# Side-chain changes in a minibinder against a YdhG-like protein

The target was a YdhG-like domain-containing protein from Cytophagales.

Target sequence: MTASNKVAENVDDYIADFPDEVKNRLLQLRNLIKSTVPEVEEYISYAMPAYTYHGVLIYFSAFKNHIGLYSVPNLHPDFLEKFKPYKTGRGSVQFPHNKALPLDFIKEILEFRISENLKK

Starting binder: MNIRKMLEVLDYIERTQPLSPKMKLLIKQLKAALSEPNPSINKIKLIIEVMEQYEEYYGGLRDYL

Predicted starting complex, target first:
């Protein structure tokens, strides 16, 4: 495990527990979320950073070899091709630590999820 | 989804494996989600997906979704 076993109480504490390289990547992701959705609620759920905006928006977590992003539209027809370069699960995608985060793609994911939440 | 079987697997894991504080929390939250009057399949799938990313997770829960 690349960070403490303890469950963080907030996102600042979560990010602080990682080595600098991983920490910088987590900060990039956090900053992108907050700049895209200034009104977003940020907290810890399921032992990881969690975000709500008119409902659940996104989660992320760092693991040994990747960052996981959760609640993503990887099975939606408009996104099938865009997710093919990445390892995916059901509503999840992995971004390896040894590659730059695709911030433009992640912003596209966020904007789609915002649109889904606002339709509710 | 087979809630009874998932709970049995979770009880077995708790009895037989050393677990990190994060995994203990995830199991507790998964058991709570499974026990809700109207269990959310999306919440349950999320928790299982996160659990699967940890090296200490042995699998098996997806068989009962």
């Amino acid at each position: 495990m690349t960070a403490s076993n303890k469950v963080a109480e907030n996102v600042d504490d979560y990010i602080a527990d990682f080595p600098d390289e991983v920490k910088n990547r987590l900060l990039q992701l956090r900053n992108l979320i907050k700049s895209t959705v200034p009104e977003v609620e940020e907290y810890i759920s399921y032992a990881m950073p969690a975000y709500t905006y008119h409902g659940v928006l996104i989660y992320f977590s760092a693991f040994k070899n990747h960052i996981g992003l959760y609640s993503v539209p990887n099975l939606h027809p408009d996104f099938l091709e865009k997710f093919k370069p990445y390892k995916t699960g059901r509503g999840s995608v992995q971004f390896p630590h040894n590659k730059a985060l695709p911030l433009d793609f992640i912003k596209e994911i966020l904007e789609f999820r915002i649109s889904e939440n606002l339709k509710k | 989804m087979n809630i009874r079987k998932m709970l049995e697997v979770l009880d077995y894991i708790e009895r037989t494996q050393p677990l990190s504080p994060k995994m203990k929390l995830l199991i507790k939250q998964l058991k709570a989600a499974l026990s809700e009057p109207n269990p959310s399949i999306n919440k349950i799938k999320l928790i299982i997906e996160v659990m699967e990313q940890y090296e200490e997770y042995y699998g098996g829960l997806r068989d009962y979704l």

All structures and outcomes here were computed, not measured, and real binding may differ.

## 1. Gln29→Asp

Gln29, in the binder's second helix, rested against target Tyr46. With Asp, the predicted interface was better than that of the starting design, and this variant became the running best. The shorter, negatively charged side chain still met Tyr46, so the contacts did not explain the gain.

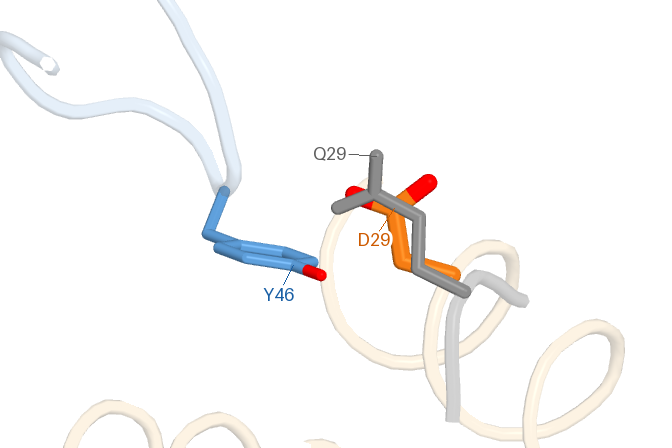
Gln29→Asp beside target Tyr46, with the old side chain in gray, the new one in orange and the target in blue. Only one of the repeated predictions is pictured each time, with dashes for its possible hydrogen bonds; a bond that most other predictions lack is treated as absent in the text.

## 2. Val50→Ile

Val50, in the binder's third helix, sat against target Met48 and Tyr70. The Ile variant was expected to bind more weakly than the running best. Ile kept both contacts and also reached target Tyr46, but its extra carbon may have crowded a space that Val already filled.

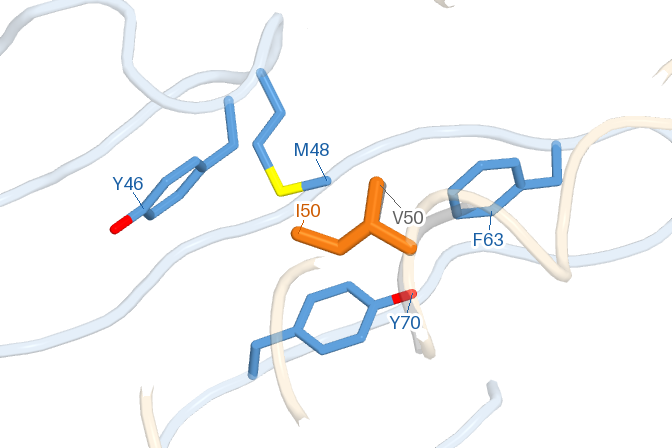
Val50→Ile among target Tyr46, Met48, Phe63 and Tyr70.

## 3. Ile47→Leu

Binder Ile47, also in helix 3, leaned on target Tyr46. Predicted binding was impaired with Leu. The ring contact remained and the two residues are isomers, so the cause was unclear, though moving the branch point may have worsened the fit.

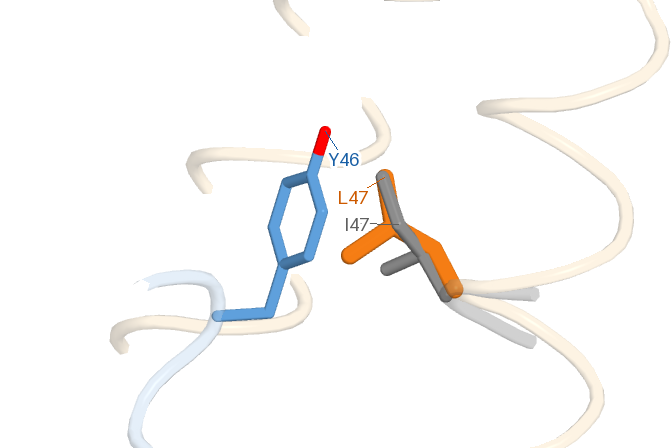
Ile47→Leu next to target Tyr46.

## 4. Pro21→Leu

Pro21, in binder helix 2, touched target Asn5. The modelled interface with Leu was worse than that of the running best. Leu spread across target Asn5, Lys6 and Val7, while binder Leu25 lost contact with target Ala47. Proline's rigidity may have been worth more than the added reach.

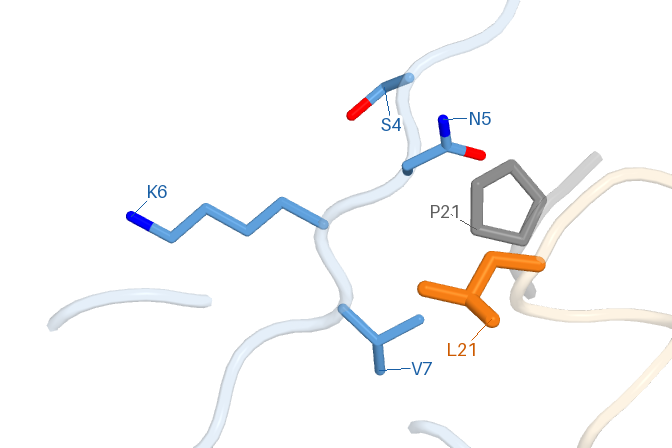
Pro21→Leu alongside target Ser4, Asn5, Lys6 and Val7.

## 5. Tyr54→Ile

Tyr54, in the binder loop after helix 3, lay against target Phe63. Weaker binding than the running best was predicted for Ile. It only grazed Phe63, and the salt bridge from binder Glu55 to target Lys64 disappeared. The broad aromatic ring had probably both covered Phe63 and helped position the loop.

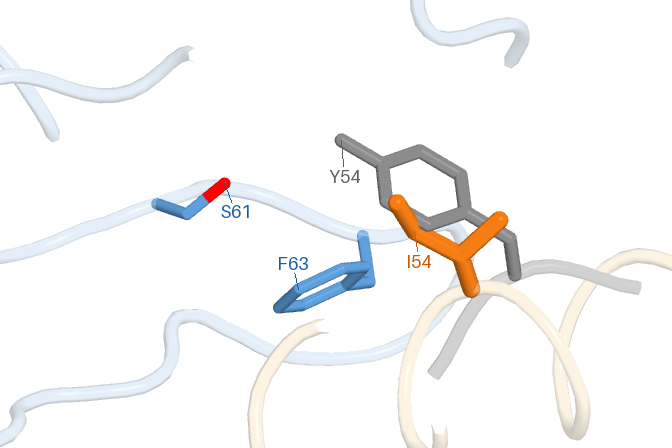
Tyr54→Ile near target Ser61 and Phe63.

## 6. Glu49→Gln

Glu49, in binder helix 3, contacted target Tyr70 and hydrogen-bonded to target Ser92. Computed binding was about the same with Gln, and Glu was retained. Gln kept the Ser92 bond and traded the Tyr70 contact for a hydrogen bond to the backbone of target Arg90. Hydrogen bonding apparently mattered more here than charge.

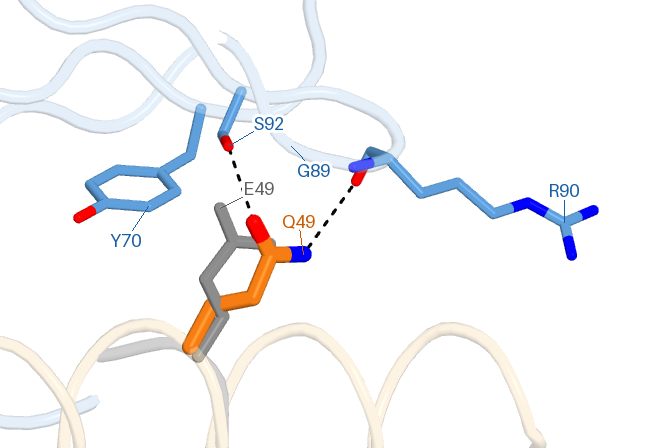
Glu49→Gln with target Tyr70, Gly89, Arg90 and Ser92.

## 7. Glu55→Asp

Binder loop residue Glu55 formed a salt bridge with target Lys64. With Asp, the predicted interface was far worse than that of the running best. The binder could not be placed reliably, leaving no new contacts to interpret. Asp has the same charge but is one methylene shorter, so it may have fallen short of the lysine.

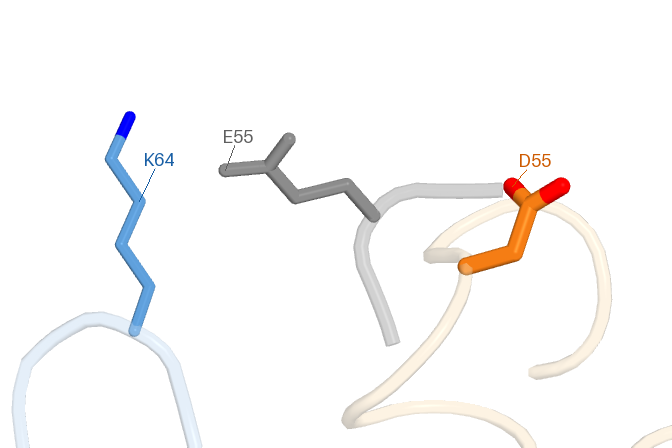
Glu55→Asp near target Lys64.

## 8. Gln53→Phe

Gln53, in binder helix 3, nestled against target Phe63 and hydrogen-bonded to target Gln94. The Phe variant was expected to bind far more weakly than the running best, and its position on the target was uncertain. A bulky ring unable to replace the amide's hydrogen bond was plausibly a poor match for this partly polar site.

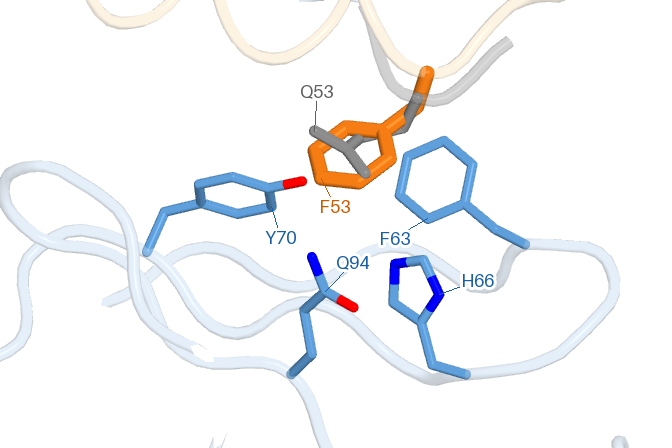
Gln53→Phe among target Phe63, His66, Tyr70 and Gln94.

## 9. Gln53→His

His, a smaller and more polar ring, next replaced the same glutamine beside target Phe63 and Gln94. Modelled binding was impaired, though less severely than with Phe. His touched target Phe63 and His66 but made no hydrogen bond to Gln94, and binder Glu55 lost its salt bridge to target Lys64. A rigid ring perhaps could not orient its polar atoms as the flexible amide did.

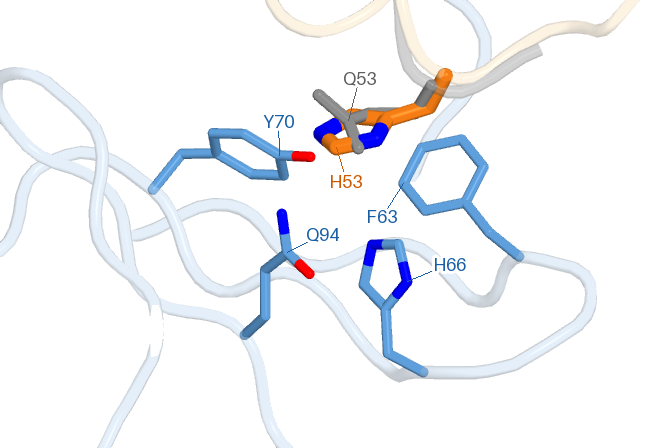
Gln53→His with target Phe63, His66, Tyr70 and Gln94.

## 10. Leu46→Glu

Binder Leu46, in helix 3, was tucked against three target tyrosines: Tyr46, Tyr59 and Tyr70. The computed interface with Glu was far worse than that of the running best, and no dependable binding arrangement emerged. Putting a carboxylate among these rings probably sacrificed hydrophobic contact and added the cost of stripping water from a charge.

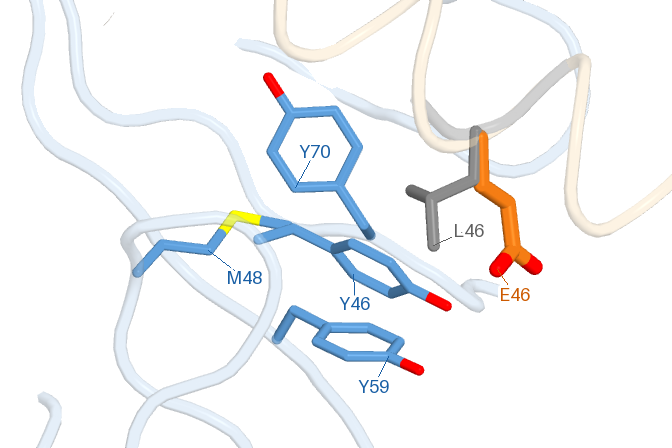
Leu46→Glu, overlaid on the earlier design's pose, with target Tyr46, Met48, Tyr59 and Tyr70.

## 11. Gln53→Tyr

Binder Gln53, with its contact to target Phe63 and hydrogen bond to target Gln94, was changed to Tyr. Far weaker binding than the running best was predicted, with no trustworthy placement of the binder. Adding a hydroxyl did not rescue the ring. Together, Phe, His and Tyr suggested that this site needed a slender, flexible polar side chain.

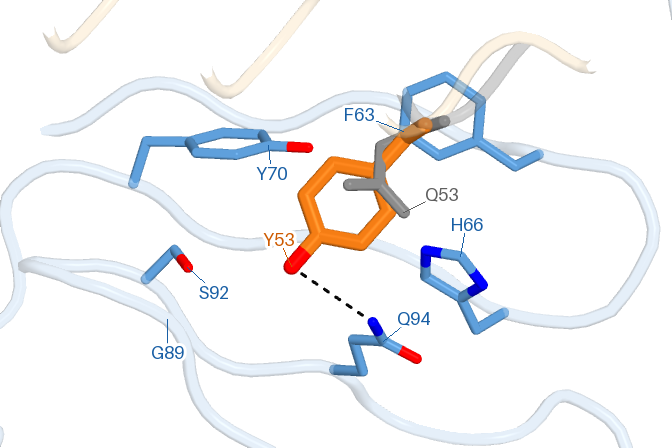
Gln53→Tyr surrounded by target Phe63, His66, Tyr70, Gly89, Ser92 and Gln94.

## 12. Leu25→Val

Leu25, in binder helix 2, touched target Val7 and Ala47. Predicted binding improved with Val, and this variant, still carrying Asp29, became the running best. Val met only Val7. The smaller side chain may have let the helix settle more comfortably, though the contacts alone did not show why.

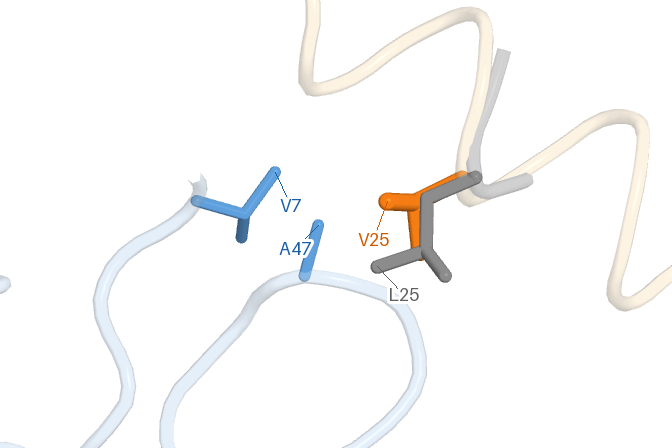
Leu25→Val beside target Val7 and Ala47.

## 13. Lys43→Asp

Lys43, in binder helix 3, only brushed target Tyr46. The modelled interface with Asp was roughly equal to that of the running best, so Lys stayed. Asp was just as peripheral, which probably explained why reversing the charge mattered so little.

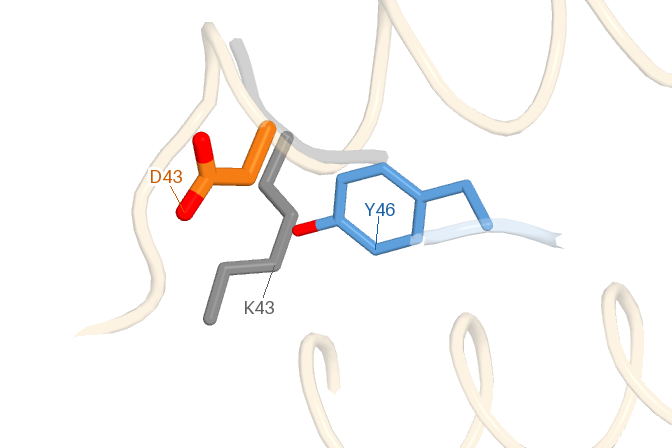
Lys43→Asp near target Tyr46.

## 14. Val50→Leu

Binder Val50, against target Met48 and Tyr70, was this time changed to Leu. The variant was expected to bind more weakly than the running best. Like Ile, Leu kept both contacts and added target Tyr46, while binder Glu49 lost touch with target Tyr70. Two differently shaped, larger residues had now lost to Val, pointing to a size limit.

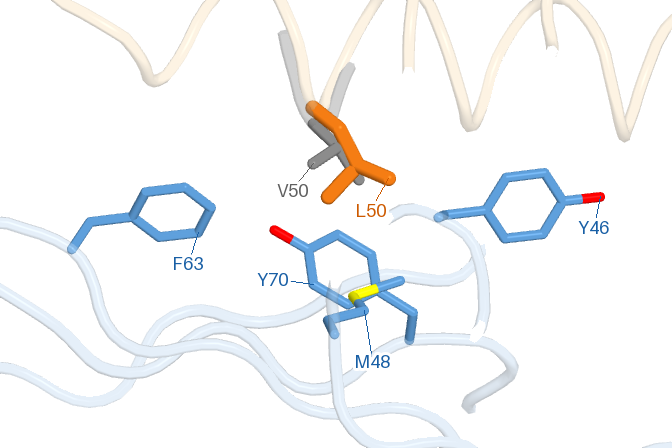
Val50→Leu among target Tyr46, Met48, Phe63 and Tyr70.

## 15. Leu26→Val

Leu26, in binder helix 2, pressed against target Tyr46. Computed binding was severely impaired with Val. It still touched Tyr46, binder Asp29 gained a hydrogen bond to that residue's backbone, and binder Glu49 lost its contact with target Tyr70. These shifts did not account for so large a drop, but the shorter side chain may have covered the ring less well.

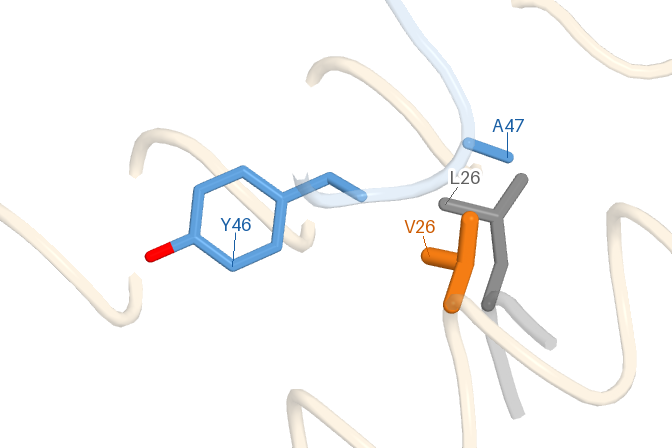
Leu26→Val beside target Tyr46 and Ala47.

## 16. Lys45→Ile

Lys45, in binder helix 3, lay against target Arg90, bringing two positive charges close together. With Ile, the predicted interface was better than that of the running best, and the change was kept. Ile preserved the Arg90 contact without the repulsion, the likeliest reason for the gain. Binder Glu49 also gave up target Tyr70, touched target Gly89 and hydrogen-bonded to the Arg90 backbone, while binder Lys22 gained contact with target Lys6.

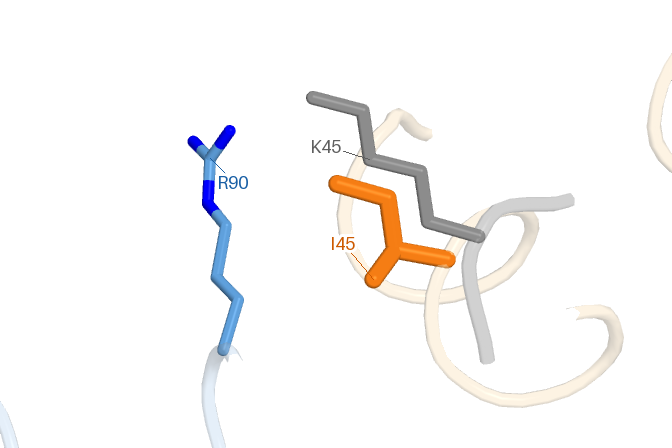
Lys45→Ile against target Arg90.

## What this target wants from a binder

The best design combined Gln29→Asp, Leu25→Val and Lys45→Ile. It had a confidently modelled interface and was predicted to bind far better than the starting design.

Final binder: MNIRKMLEVLDYIERTQPLSPKMKVLIKDLKAALSEPNPSINKIILIIEVMEQYEEYYGGLRDYL

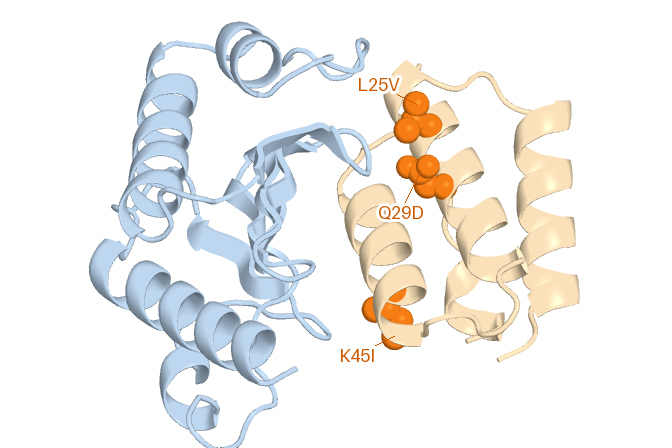
The final complex, with the target in pale blue, the binder in pale orange and the side chains that differ from the start as orange spheres.

The predictions favored closely fitted hydrophobic side chains on the target patch formed by Tyr46, Met48, Tyr59 and Tyr70. On the binder, that meant Leu26 and Ile47 against target Tyr46, Leu46 among the tyrosines, and a compact Val50. Beside these, they favored binder Pro21 and Val25 along the target's N-terminal loop, Asp29 by target Tyr46, and an uncharged Ile45 against target Arg90.

Farther along, they favored a hydrogen-bonding Glu or Gln at binder position 49 for target Ser92, and a flexible Gln53, whose hydrogen bond went to target His66 in the final model. Binder Tyr54 supplied a ring for target Phe63, and Glu55 an acid long enough for target Lys64.

The predictions argued against a charge at binder position 46, a positive residue facing target Arg90, rings at 53, extra bulk at 50, and shortening at 26 or 55. Reaching more target residues was no guide by itself, since the modelled interface worsened with wider contacts at positions 21 and 50 and improved with narrower ones at 25.